Editing a minibinder against a thioredoxin-like protein

The target was a thioredoxin-like fold domain-containing protein from Burkholderiales.

Target sequence: MTTSALAARPAATLPVPASLPEYARAATARGEPLVVMVTLAGCAFCEVVRGHYLEPMLQRGEVVAVQLDMRDRRTPVQDWQGRPSTGYELARAWRVRVAPTLLFLDERGRELAERLEGMGVADFYGPYLEQRLAQARAQLRSRR

Starting binder sequence: GDEEDERRFERMMREFQRFVDENVPDNPEARRQARQFRRIMRRVLDRLRERGLPMGELFEIMDAFARAFARVMLQ

Predicted complex (target, then binder):
Amino acid sequence: MTTSALAARPAATLPVPASLPEYARAATARGEPLVVMVTLAGCAFCEVVRGHYLEPMLQRGEVVAVQLDMRDRRTPVQDWQGRPSTGYELARAWRVRVAPTLLFLDERGRELAERLEGMGVADFYGPYLEQRLAQARAQLRSRR
Amino acid sequence: GDEEDERRFERMMREFQRFVDENVPDNPEARRQARQFRRIMRRVLDRLRERGLPMGELFEIMDAFARAFARVMLQ
């Protein structure tokens, strides 16, 4: 047994995208939506969504997910037109008002399913996340 | 505490039923399968609780059951 079991495990994280179109094309190529988690530092429920749901699913290949901090005005992110943007600007453009917000996007940044906002389904988040993923996947299939 | 955990457990069971009502197709076979799934989930959770499994672990198992249900029944 290694001593690593005595150390605190690192906080969960998702990729911070340099390019939204690049991640979205990769997701669509797999028949998956791009899941964008709009997050905020110091948000306890954001840590639940990231750590209990999205990051484990990402590691198992069950979701394509990235994160953007809605108050980050500095980290460059290429938008759908290839222009530099930030999590702050993108969250404003999406009219995201609460963290966490999950968006389920196609390769052009269009929403494939109703977003998950805040703590509205906090006690049953997992099944609603699965329902949104199923809806988004079905939308992608219908565009054959 | 213990009372808060029990209220959460009951709330999650109600939420599962609401989720079924909102998302499972309105036909007899799909609804029967949803009822069977719920019955099995409840039986497993009850047996684990009787064996002293902590409530936090029961919540994790309930979440796993409900997610599996969603993956199977809504695809």

All structures and binding effects described here were predicted by computation, and none was measured in a laboratory.

1. The first design changed binder Glu60 to Thr and Asp63 to Met, both on helix 3. Glu60 had hydrogen-bonded to target His52, while Asp63 had lain against target Tyr53 and hydrogen-bonded to it. Predicted affinity decreased sharply, so the starting binder remained the parent sequence. No reliable binding position emerged. The shorter threonine may not have reached the histidine, and methionine was probably a poor substitute for a hydrogen-bonding carboxylate.

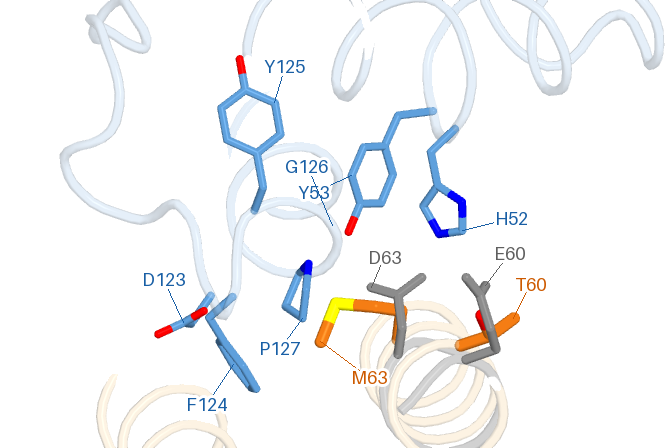
Glu60 to Thr and Asp63 to Met, overlaid on the parent's pose near target His52 and Tyr53, with old side chains gray, new ones orange and target residues blue. Throughout, dashed lines are the polar contacts of just the one model drawn; the text follows the consensus of the predictions, so the two can differ.

2. Binder Leu53, in a loop, was changed to Val, and Phe65, on helix 3, to Leu. Neither had touched the target consistently. The pair was predicted to boost binding and was carried forward. The new residues also stayed off the target, but binder Asn23 now rested against target Gln131. The smaller hydrophobic side chains may have adjusted how the binder's helices fitted together.

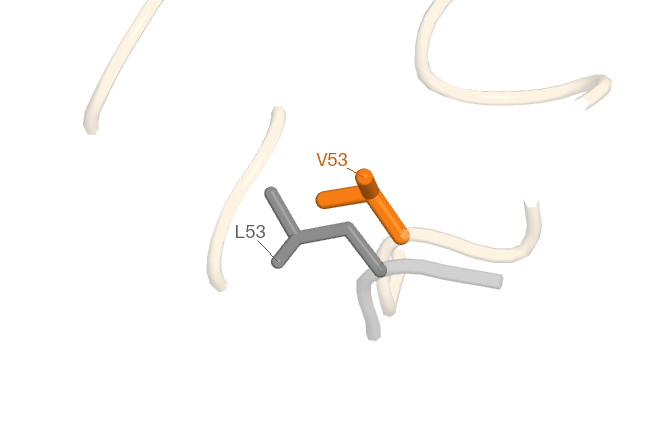
Leu53 to Val, with no target residue near enough to draw.

3. This design changed binder Arg8 to Gln, Arg11 to Tyr and Asp63 to Phe. Both arginines, on helix 1, had formed salt bridges with target Asp123, and Asp63 had hydrogen-bonded to target Tyr53. The edits were predicted to diminish binding greatly and were dropped. The binder could not be placed with confidence, plausibly because polar anchors on two helices had been removed at once.

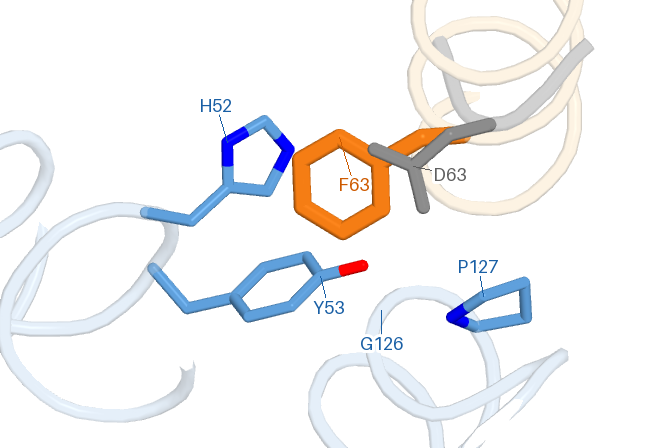
Asp63 to Phe, overlaid on the parent's pose near target His52 and Tyr53.

4. On binder helix 1, Phe19 was changed to Arg and Glu22 to Asn. Phe19 had nestled among target Phe124, Pro127, Tyr128 and Gln131, and Glu22 had hydrogen-bonded to that tyrosine. Predicted affinity decreased steeply, and the parent sequence was kept. The modelled complex was uncertain. A charged arginine probably suited the largely nonpolar patch poorly, although the shorter side chain at position 22 could also have contributed.

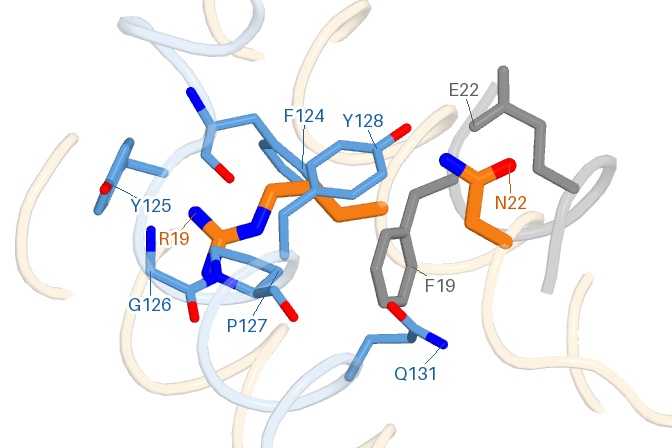
Phe19 to Arg and Glu22 to Asn, overlaid on the parent's pose near target Phe124, Pro127, Tyr128 and Gln131.

5. The edits were Arg67 to Tyr and Leu74 to Met, on binder helix 3. Arg67 had lain along target Tyr53, Gly126 and Pro127 and formed a salt bridge with target Glu130, despite the like charge of target Arg60 nearby. Leu74 had touched target Gln131. A large decrease in predicted affinity ruled the pair out. No dependable pose was found, and removing the charge that paired with Glu130 was one likely cause.

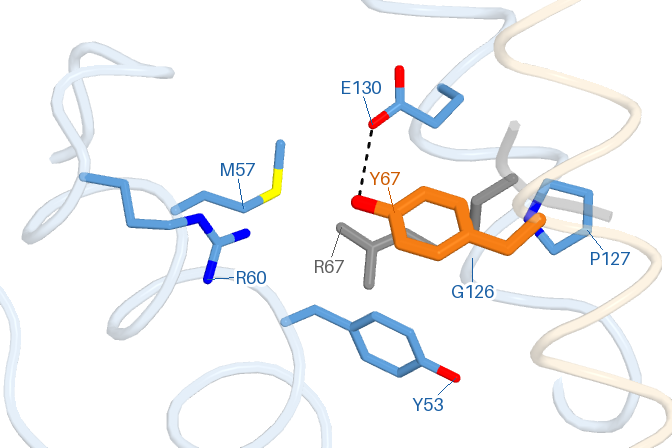
Arg67 to Tyr, with target Tyr53, Arg60, Pro127 and Glu130.

6. Binder Arg11 was changed to Trp and Arg18 to Asn, both on helix 1. Arg11 had paired with target Asp123, whereas Arg18 had only grazed target Tyr128. These edits were predicted to diminish binding and were not retained. Trp11 still leaned on Asp123, and Asn18 made no lasting contact. A neutral ring apparently could not replace the salt bridge, though the two edits were not separated.

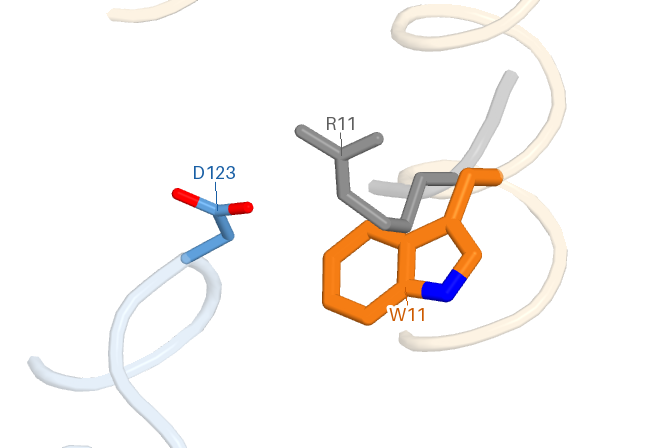
Arg11 to Trp, beside target Asp123.

7. Also on binder helix 1, Glu15 was changed to Ala and Gln17 to Arg. Glu15 had touched target Phe124, and Gln17 had no regular partner on the target. Predicted affinity increased, and this design became the parent sequence. Ala15 kept the Phe124 contact, Arg17 stayed off the target, and binder Met12 now met target Asp123. Removing a carboxylate from beside an aromatic ring and near an acidic residue may have helped, as may alanine's preference for helices.

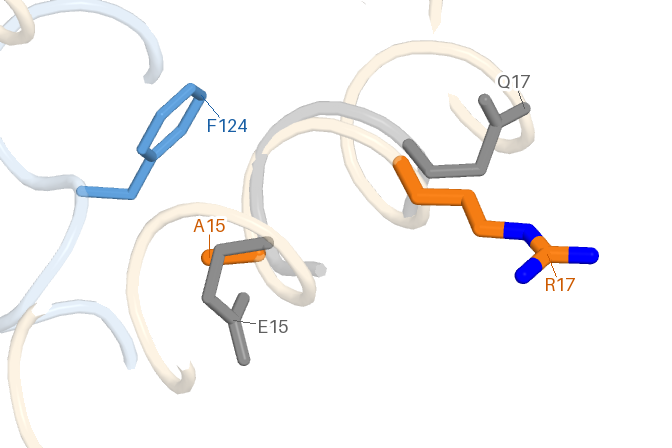
Glu15 to Ala and Gln17 to Arg, with target Phe124.

8. This design changed binder Phe19 to Leu and, on helix 3, Arg71 to Tyr. Phe19 had occupied the patch around target Phe124 and Tyr128, and Arg71 had formed a salt bridge with target Glu130. Together the edits were predicted to diminish binding severely, and both were discarded. The binder's position became uncertain. Leucine preserved hydrophobicity but lacked the broad ring, while tyrosine lacked the charge, and either loss could have mattered.

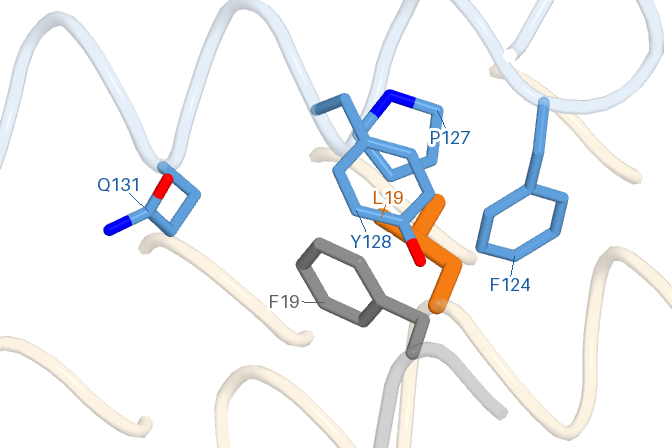
Phe19 to Leu, overlaid on the parent's pose near target Phe124, Pro127, Tyr128 and Gln131.

9. Two binder charges were reversed, Arg11 to Glu and Asp63 to Arg. The old residues had engaged target Asp123 and Tyr53, respectively. Predicted affinity decreased greatly, leaving the parent sequence in place. There was no trustworthy pose to inspect, but Glu11 would be expected to repel Asp123, and a long arginine could hardly have reproduced the hydrogen bonding of a short aspartate.

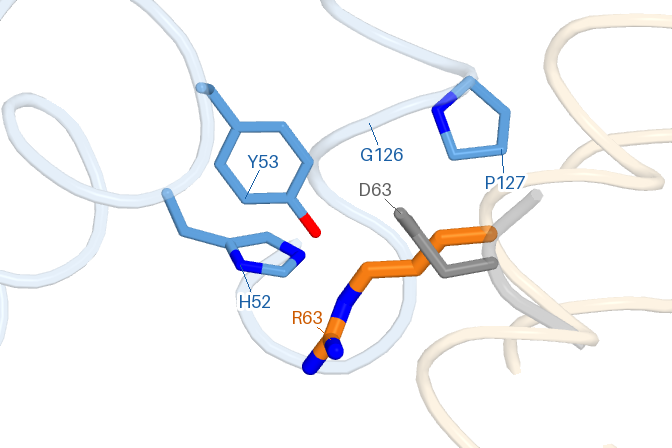
Asp63 to Arg, overlaid on the parent's pose near target His52 and Tyr53.

10. On binder helix 3, Ala64 was changed to Arg and Ala70 to Val. Ala64 had made no steady contact, and Ala70 had sat against target Pro127. The pair was predicted to diminish binding strongly and was set aside. Arg64 found no target partner, Val70 touched target Glu130 and Gln131 instead, and binder Glu60 and Asp63 lost their hydrogen bonds to target His52 and Tyr53. The added bulk may have shifted the helix.

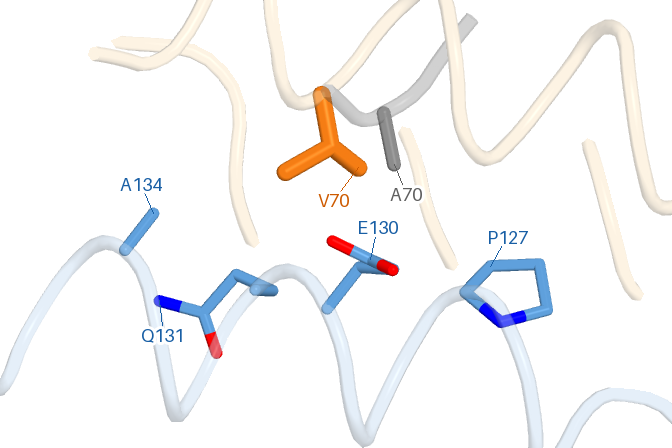
Ala70 to Val, with target Pro127, Glu130, Gln131 and Ala134.

11. Binder Val24, in a loop, was changed to Phe, and Arg49, on helix 2, to Gln. Neither had been in regular contact with the target. Predicted affinity decreased sharply, so the parent sequence stood. The new residues also lay outside the interface, yet binder Asn23 lost its contact with target Gln131, and binder Glu60 its hydrogen bond to target His52. This suggested an indirect effect on the binder's shape, whose cause the contacts did not reveal.

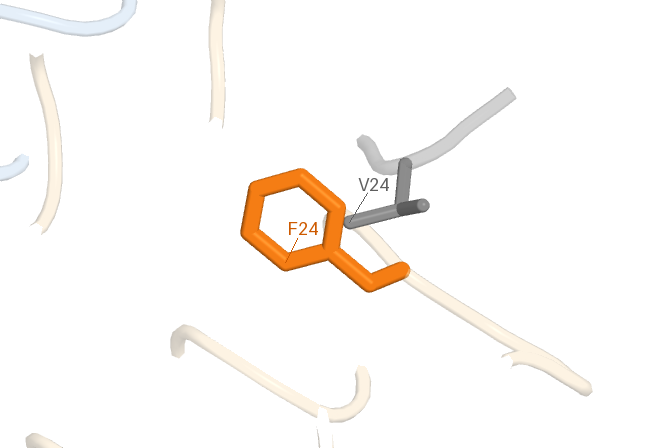
Val24 to Phe, with no target residue close enough to show.

12. The next binder edits were Arg67 to Leu and Arg71 to Lys. Both arginines had formed salt bridges with target Glu130. The design showed a large decrease in predicted affinity and was not kept. Leu67 touched target Gly126 and Glu130, and Lys71 touched Glu130, but neither salt bridge survived, even though lysine kept the charge. Binder Glu60 also lost its hydrogen bond to target His52. Arginine's reach and forked, charged tip probably mattered here.

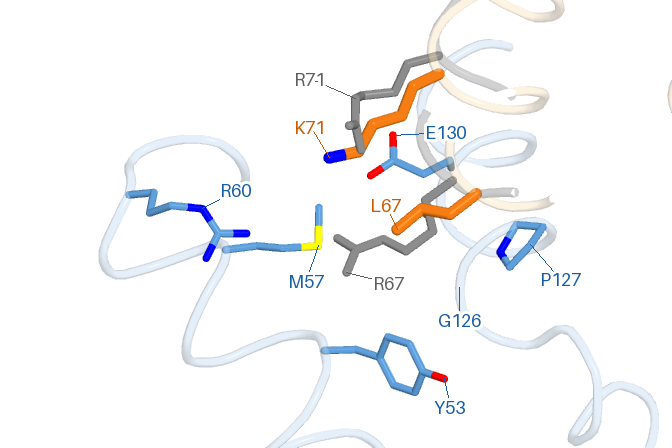
Arg67 to Leu and Arg71 to Lys, with target Tyr53, Gly126, Pro127 and Glu130.

13. Binder Glu60 was changed to Asp and Arg71 to Tyr. The former had hydrogen-bonded to target His52, and the latter had paired with target Glu130. Predicted affinity decreased, and the edits were dropped. Asp60 and Tyr71 only brushed those partners, while binder Asp63 gained a hydrogen bond to His52. That bond seemingly did not make up for the shorter acid and the missing salt bridge.

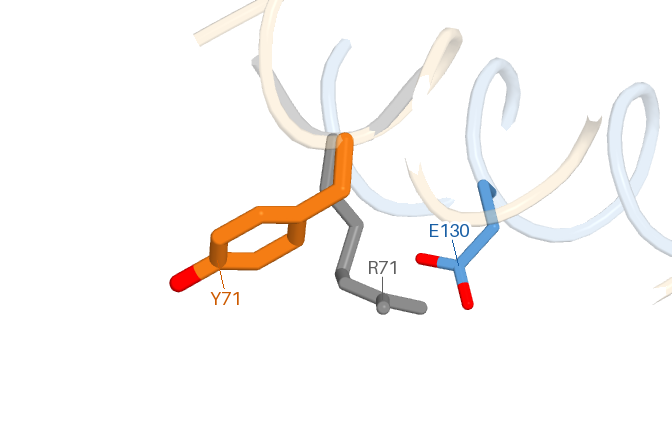
Arg71 to Tyr, beside target Glu130.

14. Binder Val24 to Phe was combined with Ile40 to Leu and Leu45 to Phe, both on helix 2. None of the old residues had touched the target steadily. The combination was predicted to boost binding and became the parent sequence. The new residues stayed outside the interface, but binder Met12 moved from target Asp123 to Phe124, and binder Glu22 settled against target Tyr128. Binder Glu60 now rested on target His52 without a hydrogen bond. Repacking within the binder was a plausible cause. Since Phe24 had also appeared in design 11, the accompanying edits seemed to decide the outcome.

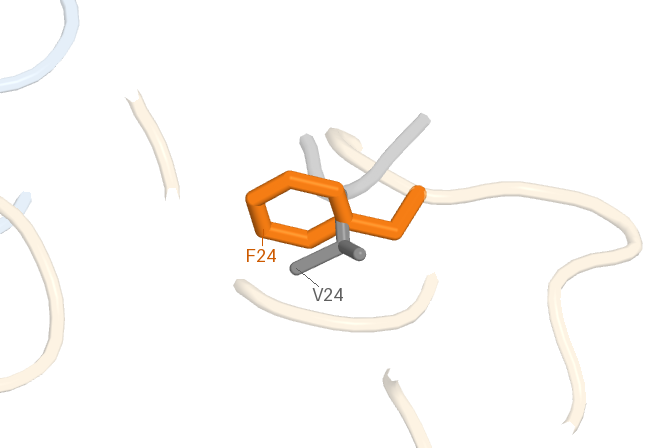
Val24 to Phe, with no target residue within drawing range.

15. This design changed binder Phe19 to Met and Asp63 to Tyr. Phe19 had covered the patch around target Pro127, and Asp63 by now had hydrogen bonds to both target His52 and Tyr53. The edits were predicted to diminish binding greatly and were rejected. No convincing complex was obtained. Flexible methionine may have filled the patch less well, and tyrosine may have been too large for the aspartate's site.

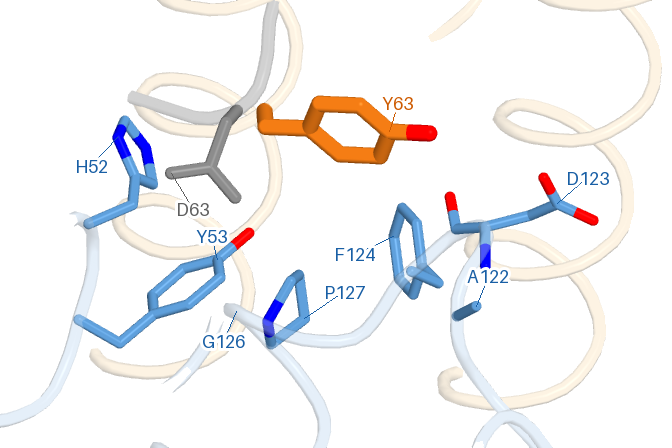
Asp63 to Tyr, overlaid on the parent's pose near target His52, Tyr53 and Phe124.

16. Binder Phe19 to Leu was paired with Leu74 to Tyr. Both old residues had touched target Gln131, with Phe19 also meeting target Phe124, Pro127 and Tyr128. Predicted affinity decreased steeply, and the parent sequence was retained. Both new residues kept those partners, but binder Glu22 lost its hold on Tyr128. Binder Asn23 gained a hydrogen bond to Gln131, and binder Arg71 formed a salt bridge with target Glu62 while approaching the like charge of target Arg60. The interface appeared to have shifted into a poorer fit.

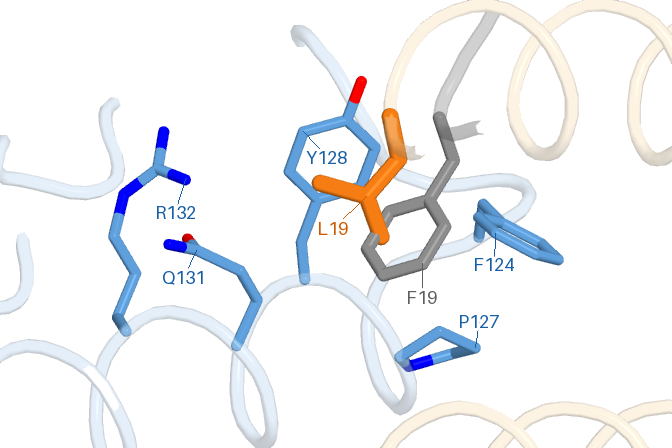
Phe19 to Leu, with target Phe124, Pro127, Tyr128 and Gln131.

17. The binder edits were Asn23 to Arg, Glu60 to Asp and Ala66 to Lys. Asn23 had touched target Gln131, Glu60 had touched target His52, and Ala66, on helix 3, had fitted against target Phe124 and Pro127. The set was predicted to diminish binding severely and was not carried forward. The binder had no well-defined placement. A long, charged lysine probably fitted poorly in the alanine's nonpolar site, though its effect was not isolated.

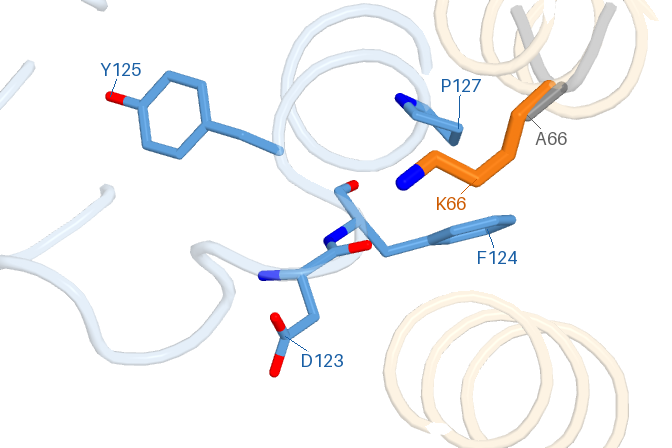
Ala66 to Lys, overlaid on the parent's pose near target Phe124 and Pro127.

18. On binder helix 1, Ala15 was changed to Glu, Phe16 to Val and Phe19 to Asn. All had contacted target Phe124, with Ala15 also touching target Asp123 and Phe19 reaching target Pro127, Tyr128 and Gln131. Predicted affinity decreased greatly, and the parent sequence was unchanged. No reliable pose emerged, probably because the edits stripped much of the nonpolar cover from Phe124 and returned an acid to the neighborhood of Asp123.

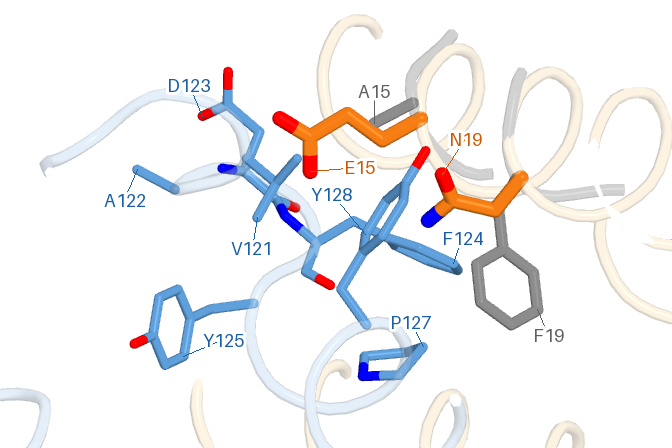
Phe19 to Asn and Ala15 to Glu, overlaid on the parent's pose near target Asp123, Phe124, Pro127 and Tyr128.

Design 14 was the best overall, with a confidently modelled interface and a predicted affinity far above that of the starting binder. It carried Leu53 to Val and Phe65 to Leu from design 2, Glu15 to Ala and Gln17 to Arg from design 7, and its own Val24 to Phe, Ile40 to Leu and Leu45 to Phe.

Final binder sequence: GDEEDERRFERMMRAFRRFVDENFPDNPEARRQARQFRRLMRRVFDRLRERGVPMGELFEIMDALARAFARVMLQ

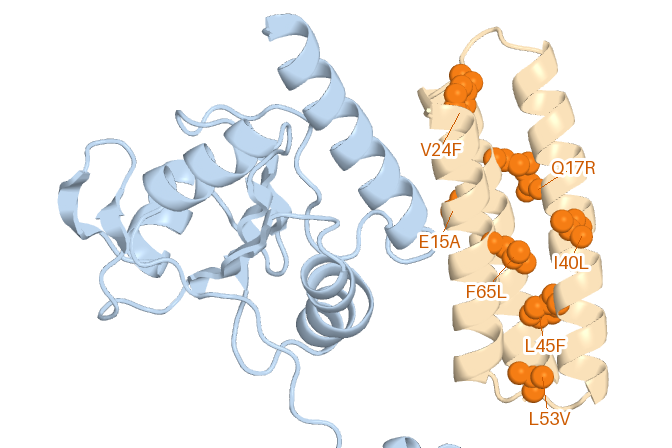
The final complex, with the target pale blue, the binder pale orange and side chains that differ from the start as orange spheres.

The predictions favored a binder whose helices 1 and 3 covered target Phe124, Pro127 and Tyr128 with nonpolar side chains. On the binder, that meant aromatic rings at 16 and 19, methionine at 12 and small alanines at 15, 66 and 70, with Leu74 and Asn23 against target Gln131. Around this center they favored matched polar groups: binder Arg11 for target Asp123, binder Arg67 and Arg71 for target Glu130, binder Glu22 for target Tyr128, and binder Glu60 and Asp63 for the site formed by target His52 and Tyr53.

Because edits always came in groups, these individual roles remained inferences. The predictions disfavored every design that replaced binder Phe19 or Asp63, removed an arginine at 11, 67 or 71, or enlarged Ala66 or Ala70. They favored keeping those residues while removing the acid at position 15 and adjusting hydrophobic side chains away from the interface, although edits outside the interface could also diminish predicted binding.